The starting design was a nanobody of 113 residues, directed against a bacterial EthD domain-containing protein. In the model, its three CDR loops rested on a patch of target helices and adjoining strands.

Target sequence: MHKLMVFIRRPADPAEFEERWSHEFVPRAERMPGVRRVTLTRVTGGLPGSLDLHLVHEFYFDDADTLRAAMESPEGRQAGQALMAFASAEVTLTFAEHLEMDLDNTPGAG

Starting nanobody: EVQLVESGGGVVQPGGSLRLSCVASRITRGIFLMAWYRQTPGNQRDWLATILLDWFTQYADSVKGRFTVSRDNAKNTVYLQMNSLRPEDTALYYCRDDERGYWGQGTLVTVSS

Backbone model:
């Protein structure tokens, strides 16, 4: 699978940021065509010297072409425009291939 | 194969401005993720600015506030507006299609009195 990772650095006012995030960005982003799965990670702490992240919001797609098409869609462009209106200093976007392994899926004992 | 052609380079005095253009051709879909780099002799290419679609932009600290990346959706063209130019901005400037990994040939910018 492929994913769009939205990294959000700690804003000056996290509650105000999340209000706009929830009302202006999320509803538009969730309507992008081809989104298979959405995850939100809320960072609760870290060791000294770690990245100063607040949220990681991830959108999953079947492949890179589907991800690109979603971002090019009217829904994707509207989501991006909404994001840049309030979060341009806090946000970084990354594209990634996502790989998972199910550890309870063990082959026969040998 | 994508073909990228940069233009707009030249000689300019310190404090001046230039606008670089990058025209993409031989593409089957529009440009998606484009970037500008520059290179001085004996050094690796330095990233300067990125534009994703027509709305998300990022800049290297060395050019933030002085350079602006933009695009013309109808022309498959990306621009780099360079203001308040300094002698240390003298370099060969490249555009790159960061989605596909293609480079242009480069356009030379010289900032000197």
């Amino acid at each position: 699978m492929h994913k769009l990772m939205v990294f959000i650095r700690r804003p000056a006012d996290p509650a105000e940021f999340e209000e706009r995030w929830s009302h202006e960005f999320v509803p538009r982003a969730e309507r992008m065509p081809g989104v298979r799965r959405v995850t939100l990670t809320r960072v609760t702490g870290g060791l000294p010297g770690s990245l100063d992240l607040h949220l990681v919001h991830e959108f999953y797609f079947d492949d890179a072409d589907t991800l690109r098409a979603a971002m090019e869609s009217p829904e994707g462009r509207q989501a991006g425009q909404a994001l840049m209106a309030f979060a341009s200093a806090e946000v970084t976007l990354t594209f990634a291939e996502h790989l998972e392994m199910d550890l309870d899926n063990t082959p026969g004992a040998g | 194969e994508v073909q990228l052609v940069e233009s707009g380079g030249g000689v300019v005095q310190p404090g001046g401005s230039l606008r670089l253009s990058c025209v993409a051709s031989r593409i089957t879909r529009g440009i998606f993720l484009m970037a500008w780099y520059r290179q001085t002799p004996g050094n690796q290419r330095d990233w300067l600015a990125t534009i994703l679609l027509d709305w998300f932009t990022q800049y290297a600290d060395s050019v933030k506030g002085r350079f602006t990346v933009s695009r013309d959706n109808a022309k498959n063209t990306v621009y780099l507006q360079m203001n308040s130019l300094r002698p240390e901005d003298t370099a060969l400037y490249y555009c790159r299609d960061d989605e596909r990994g293609y480079w242009g040939q480069g356009t030379l910018v010289t900032v000197s009195s």

Residues are numbered sequentially along each chain, without an antibody numbering scheme. All structures and effects on binding were computed, and none was measured by experiment.

In CDR1, the binder's F32 lay against target R68, M71 and F95, and the backbone of G30 hydrogen-bonded to target R68. CDR2 covered a largely nonpolar surface that included target M71, M84 and L93. The binder's R29 formed salt bridges with target D65 and E72, its D54 with target R77, and its E99 with target R68. Each variant was built on the best design so far, called the reference, and compared with it. Mutated positions always belong to the binder.

The first variant changed F to W at position 32, L to K at position 53 and F to V at position 56. The old side chains had covered target R68, M71, E72, M84, L93 and F95. Together the mutations produced a predicted loss in binding. K53 formed a salt bridge with target E72 but left M71, and V56 no longer reached M84. The new ion pair may have been poor compensation for the nonpolar contact given up.

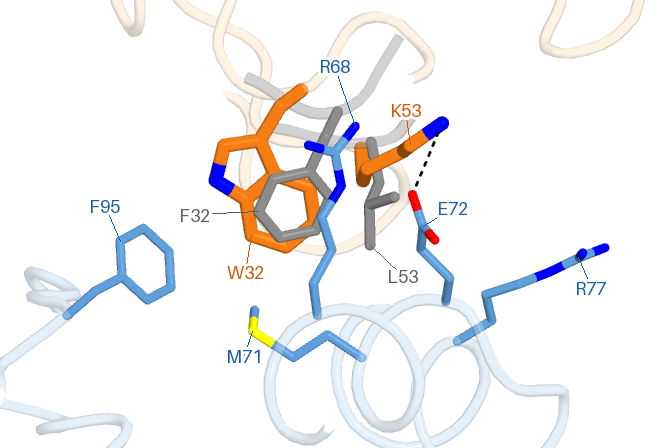
F to W at position 32 and L to K at position 53 near target M71 and E72, with old side chains gray, new ones orange and target residues blue. Throughout, dashed lines are the polar contacts of just the one model drawn; a bond that most other predictions lack is treated as absent in the text.

The next variant carried L to I at position 52, F to S at position 56 and E to L at position 99, replacing contacts with target M71 and F95, M84 and L93, and R68, respectively. Its predicted affinity decreased sharply. No reliable complex emerged, although loss of the ring at 56 was a plausible contributor.

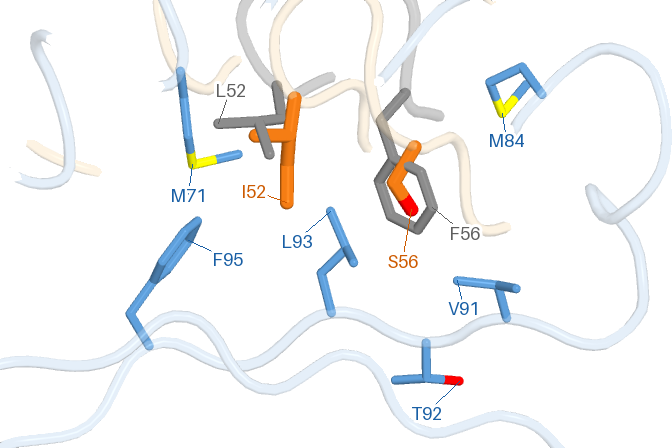
F to S at position 56 and L to I at position 52, with target M71, M84, L93 and F95.

L to I at position 53, which touched target M71 and E72, was paired with E to W at position 99, the salt-bridge partner of target R68. The pair was predicted to favor complex formation, and this variant became the reference. I53 kept both contacts, while W99 spread over target A64, R68 and F95. An indole can lie along an arginine and cover nonpolar neighbors, which may have outweighed the lost salt bridge, though neither mutation was tested alone.

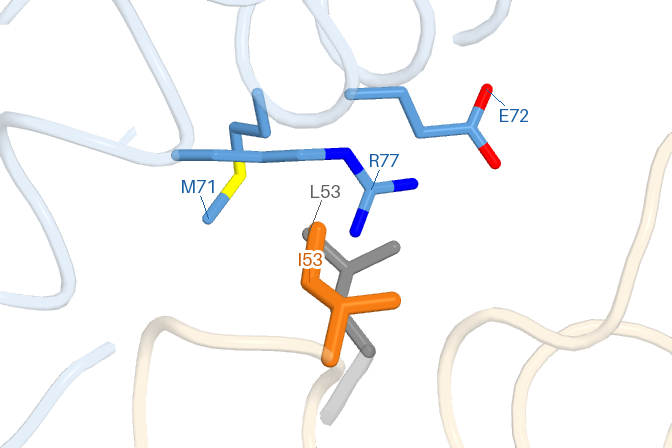
L to I at position 53, with target M71, E72 and R77.

Then came R to K at position 29, W to I at position 55 and F to Y at position 56. R29 had paired with target D65 and E72. In the reference, W55 reached as far as target L4 and F25 and hydrogen-bonded to the target backbone, while F56 touched target V91 and L93. The computed outcome was a gain, and all three were carried forward. K29 gave up the salt bridges, I55 settled on target R77, G80 and Q81, and Y56 covered target M71, G80, M84 and L93. The smaller residue at 55 may have made room for the neighboring ring.

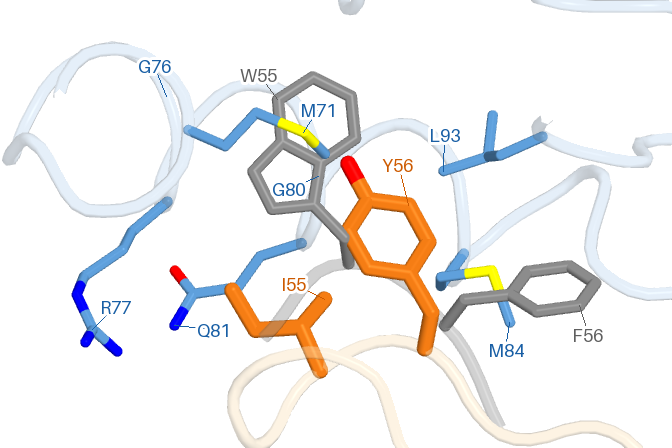
W to I at position 55 and F to Y at position 56, with target M71, R77, G80, Q81, M84 and L93.

F to L at position 32 and I to L at position 53, both in contact with target M71 and E72, were combined with T to I at position 57, which grazed target M84. The nanobody ended up a weaker binder in the prediction. Both leucines lost target E72, and the binder's Y56 slipped off target M71 and G80, suggesting that shape mattered as well as hydrophobicity.

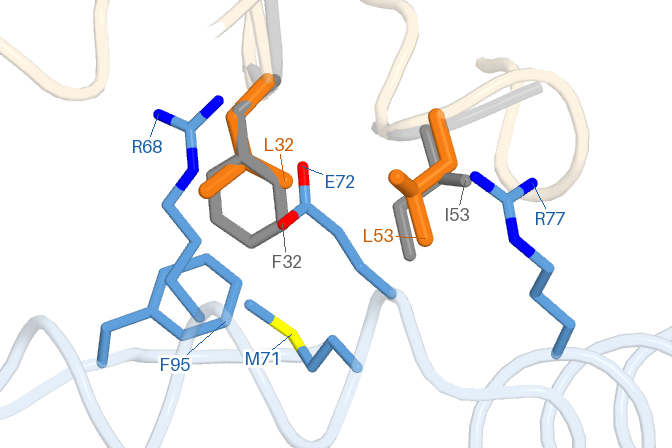
F to L at position 32 and I to L at position 53, with target R68, M71 and E72.

Another variant introduced I to R at position 31, I to V at position 53 and Q to R at position 58. I31 and Q58 had been peripheral, whereas I53 rested on target M71 and E72. The modelled complex was much less stable. R58 hydrogen-bonded to the backbone of target V91, but V53 traded E72 for R77, and the binder's G30 lost its bond to target R68. Added positive charge may have suited this arginine-bearing surface poorly.

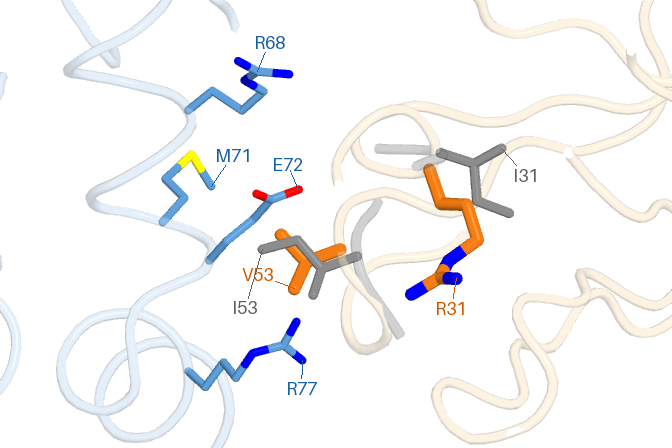
I to V at position 53 and I to R at position 31, with target R68, M71, E72 and R77.

Within CDR1, G to M at position 30, F to Y at position 32 and L to G at position 33 altered the residues facing target R68, M71, E72 and F95. They produced a large predicted loss, with no dependable binding geometry. Moving a glycine could have reshaped the loop.

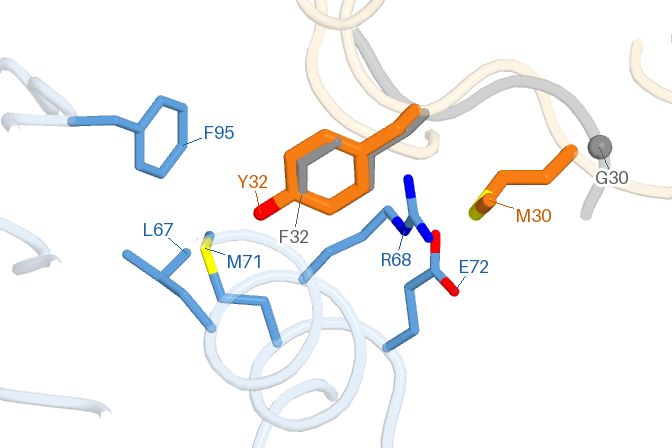
F to Y at position 32 and G to M at position 30, with target R68, M71, E72 and F95.

I to T at position 31, F to G at position 32 and I to R at position 53 replaced a marginal contact and two side chains lying on target M71 and E72. Computed affinity fell steeply. The binder could not be placed with confidence, perhaps because M71 had lost much of its nonpolar cover.

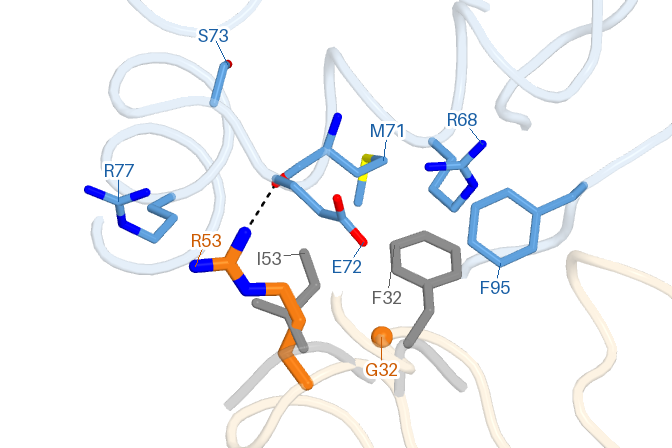
I to R at position 53 and F to G at position 32, with target R68, M71 and E72.

I to Y at position 31 and Q to Y at position 58 changed residues that only brushed target R68, E72 and T92. The pair likely disfavored complex formation. Neither ring found substantial contact, and the binder's K29 lost its backbone hydrogen bond to target R68. Extra bulk at the rim apparently offered little.

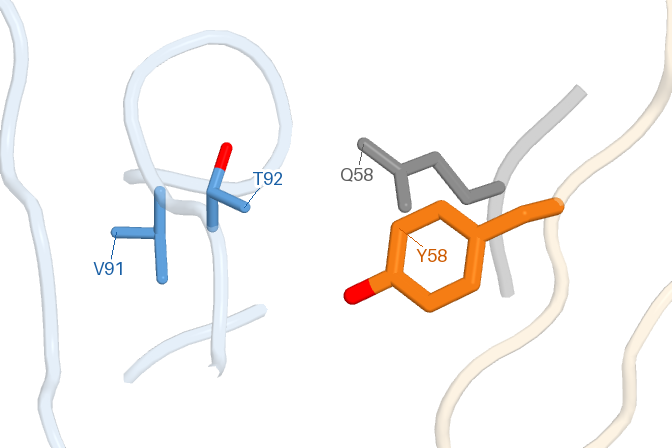
Q to Y at position 58, with target V91 and T92.

F to I at position 32, I to S at position 53 and Y to F at position 56 changed three residues that converged on target M71. The predicted outcome was a heavy loss, without a credible pose. Earlier designs had accommodated F56, so the smaller side chains at 32 and 53 were the likelier causes.

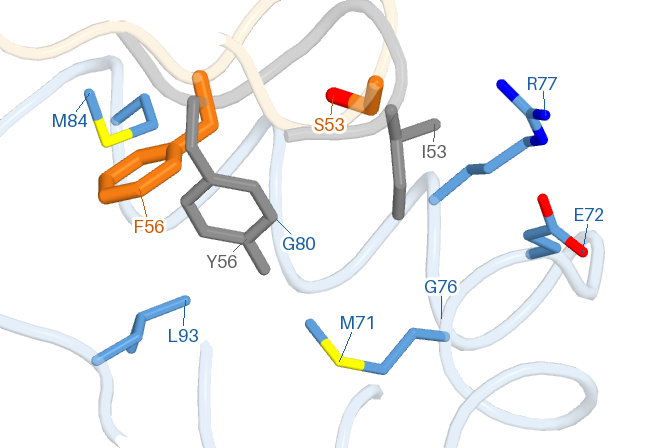
Y to F at position 56 and I to S at position 53, laid onto the reference pose near target M71, E72 and M84.

The same trio around target M71 then received F to Y at position 32, I to V at position 53 and Y to T at position 56. The result was predicted to be a far weaker binder and had no well-defined pose. Threonine was probably too short to span target M71, M84 and L93.

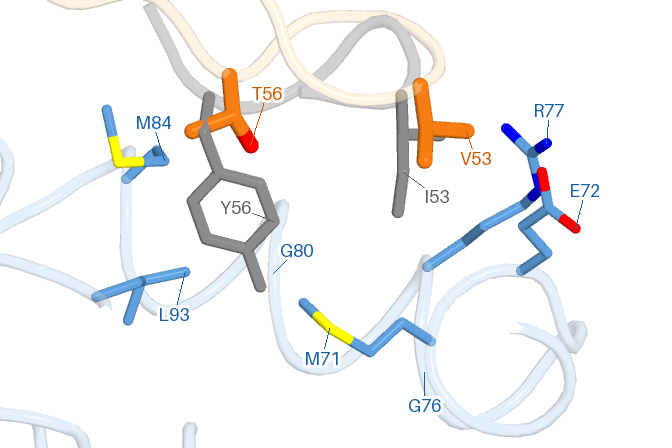
Y to T at position 56 and I to V at position 53, laid onto the reference pose near target M71, M84 and L93.

In CDR2, L to I at position 52, I to F at position 53 and I to W at position 55 replaced contacts with target F95, M71 and E72, and R77, G80 and Q81. The complex was expected to be far less stable, and its geometry was uncertain. W55 had fitted earlier, but might have been crowded alongside F53 and Y56.

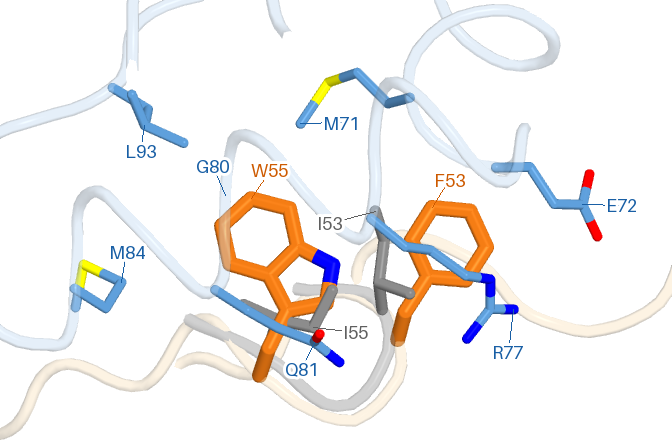
I to W at position 55 and I to F at position 53, with target M71, E72, R77, G80 and Q81.

F to Y at position 32, beside target M71, accompanied L to E at position 33, on target F95, and D to N at position 54, paired with target R77. These produced a large computed loss in binding and no trustworthy pose. A carboxylate beside F95 and removal of the salt bridge could each have been costly.

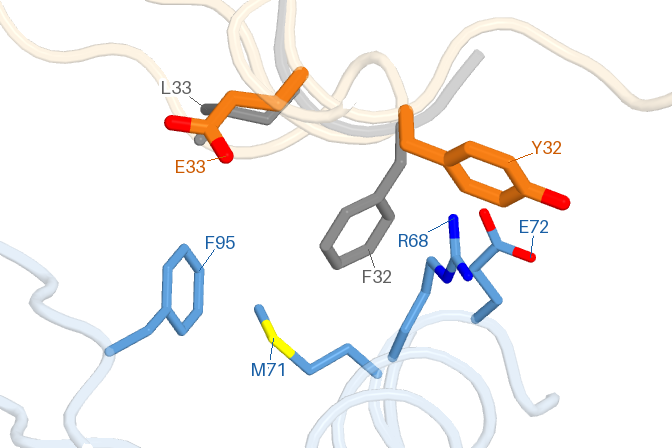
F to Y at position 32 and L to E at position 33, with target R68, M71, E72 and F95.

D to L at position 54 removed the charge facing target R77, and R to W at position 100 removed a like charge near target R68. Predicted affinity decreased greatly, and no convincing complex was found. As in the preceding variant, the acid at 54 was gone, consistent with a useful salt bridge.

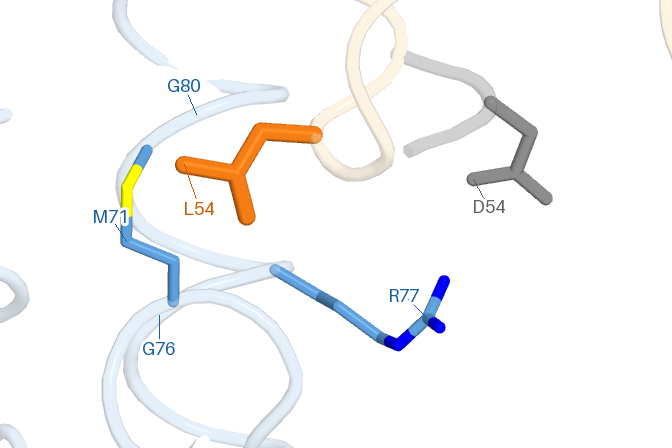
D to L at position 54, laid onto the reference pose near target M71 and R77.

K to G at position 29, L to M at position 33 and I to F at position 53 altered residues contacting target R68, F95, and M71 and E72, respectively. The combination was predicted to disfavor complex formation strongly. Those contacts all persisted, and F53 added target R77, so they did not explain the result.

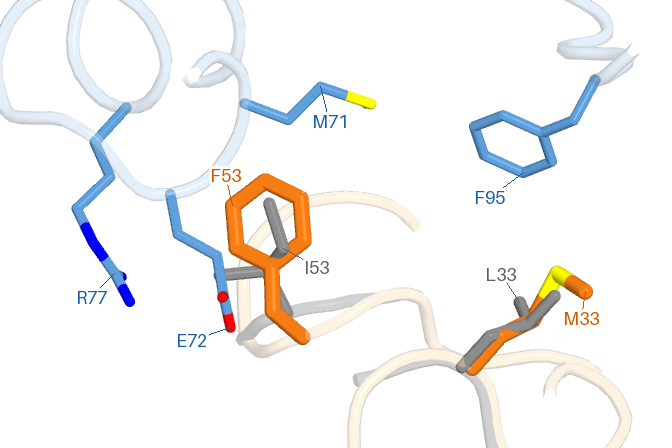
I to F at position 53 and L to M at position 33, with target M71, E72, R77 and F95.

L to I at position 52, on target F95, was joined by Q to N at position 58, at the edge of target T92, and R to E at position 100, near target R68. The modelled outcome was a gain, making this the new reference. I52 stayed on F95, while N58 and E100 made no lasting contact. Relief of repulsion with R68, against which the binder's W99 packed, was a plausible but unisolated cause. The earlier losses involving I52 evidently depended on its accompanying mutations.

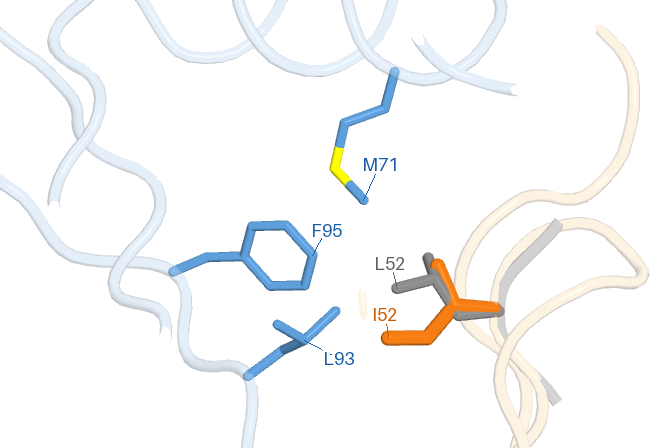
L to I at position 52, with target M71, L93 and F95.

F to V at position 32, I to F at position 55 and Y to H at position 56 changed side chains covering the target from R68 to F95. The nanobody became a much weaker predicted binder, with no reliable placement. Valine and histidine probably supplied too little nonpolar surface around target M71.

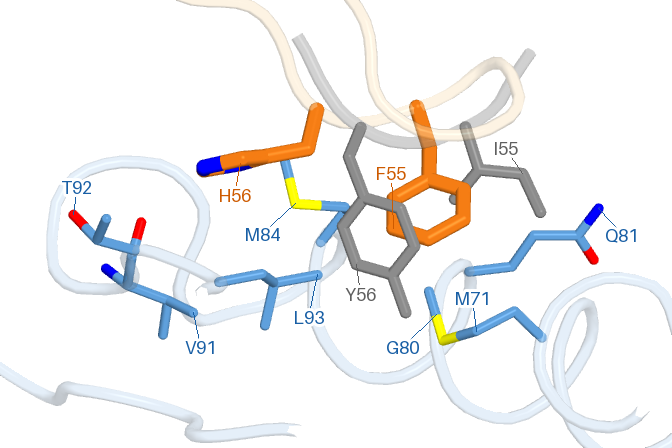
Y to H at position 56 and I to F at position 55, with target M71, G80, Q81, M84 and L93.

F to L at position 32, L to F at position 33 and I to L at position 53 rearranged the cover over target R68, M71, E72 and F95. The computed complex was considerably less stable. F33 took up M71, but L32 lost M71 and F95, and L53 moved to target R77. Shifting the ring by one position apparently failed to reproduce the fit.

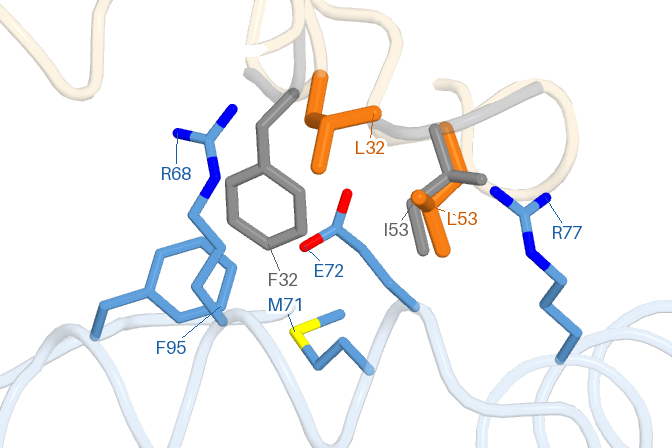
F to L at position 32 and I to L at position 53, with target R68, M71, E72, R77 and F95.

L to M at position 33, I to H at position 53 and I to M at position 55 replaced branched residues on target F95, M71 and E72, and R77, G80 and Q81. They produced a large predicted loss. H53 hydrogen-bonded to target E72 but left M71, as did the binder's Y56, and its F32 lost target F95. Again, a polar contact seemed not to repay disturbed packing.

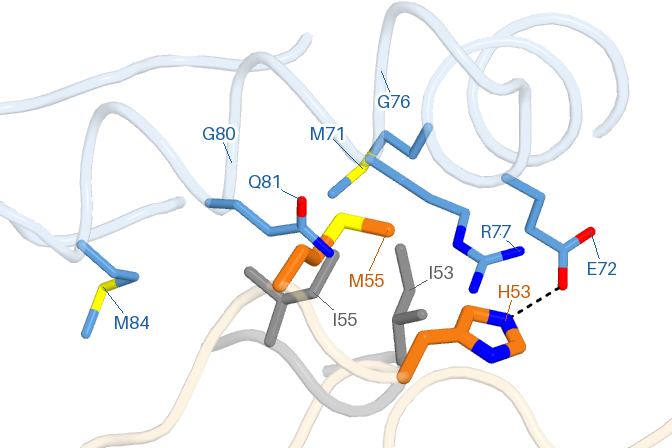
I to M at position 55 and I to H at position 53, with target M71, E72, R77, G80 and Q81.

The best design overall carried K29, I52, I53, I55, Y56, N58, W99 and E100. Its interface was modelled with confidence, and it was predicted to bind far better than the starting nanobody.

Final sequence: EVQLVESGGGVVQPGGSLRLSCVASRITKGIFLMAWYRQTPGNQRDWLATIIIDIYTNYADSVKGRFTVSRDNAKNTVYLQMNSLRPEDTALYYCRDDWEGYWGQGTLVTVSS

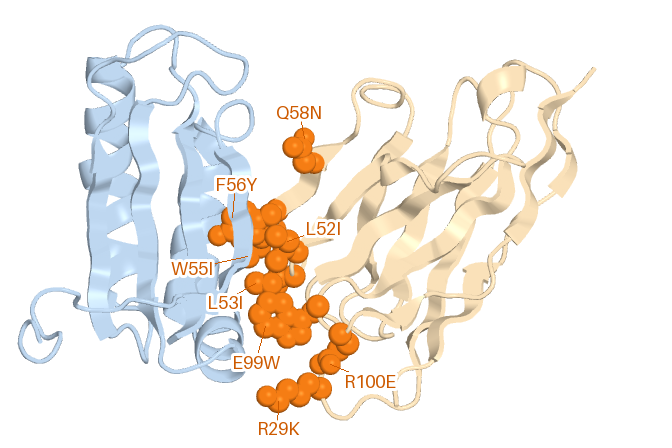
The whole final complex, with the target pale blue, the binder pale orange and side chains that differ from the start as orange spheres.

For this target, the predictions favored close nonpolar cover of M71 and F95. On the binder, that meant phenylalanine at 32, isoleucine at 53 and tyrosine at 56, the last extending to target M84 and L93. Aliphatic residues at 33 and 52 met target F95, and isoleucine at 55 lay along the helix at target G80. Target R77 was best served by aspartate at 54, and target R68 by the backbone at 30, tryptophan at 99 and no positive charge at 100. The predictions argued against replacing F32, shrinking the ring at 56, putting polar or bulky residues at 53, neutralizing D54 or enlarging the rim positions 31 and 58. Because mutations always came in groups, each of these preferences remained an inference.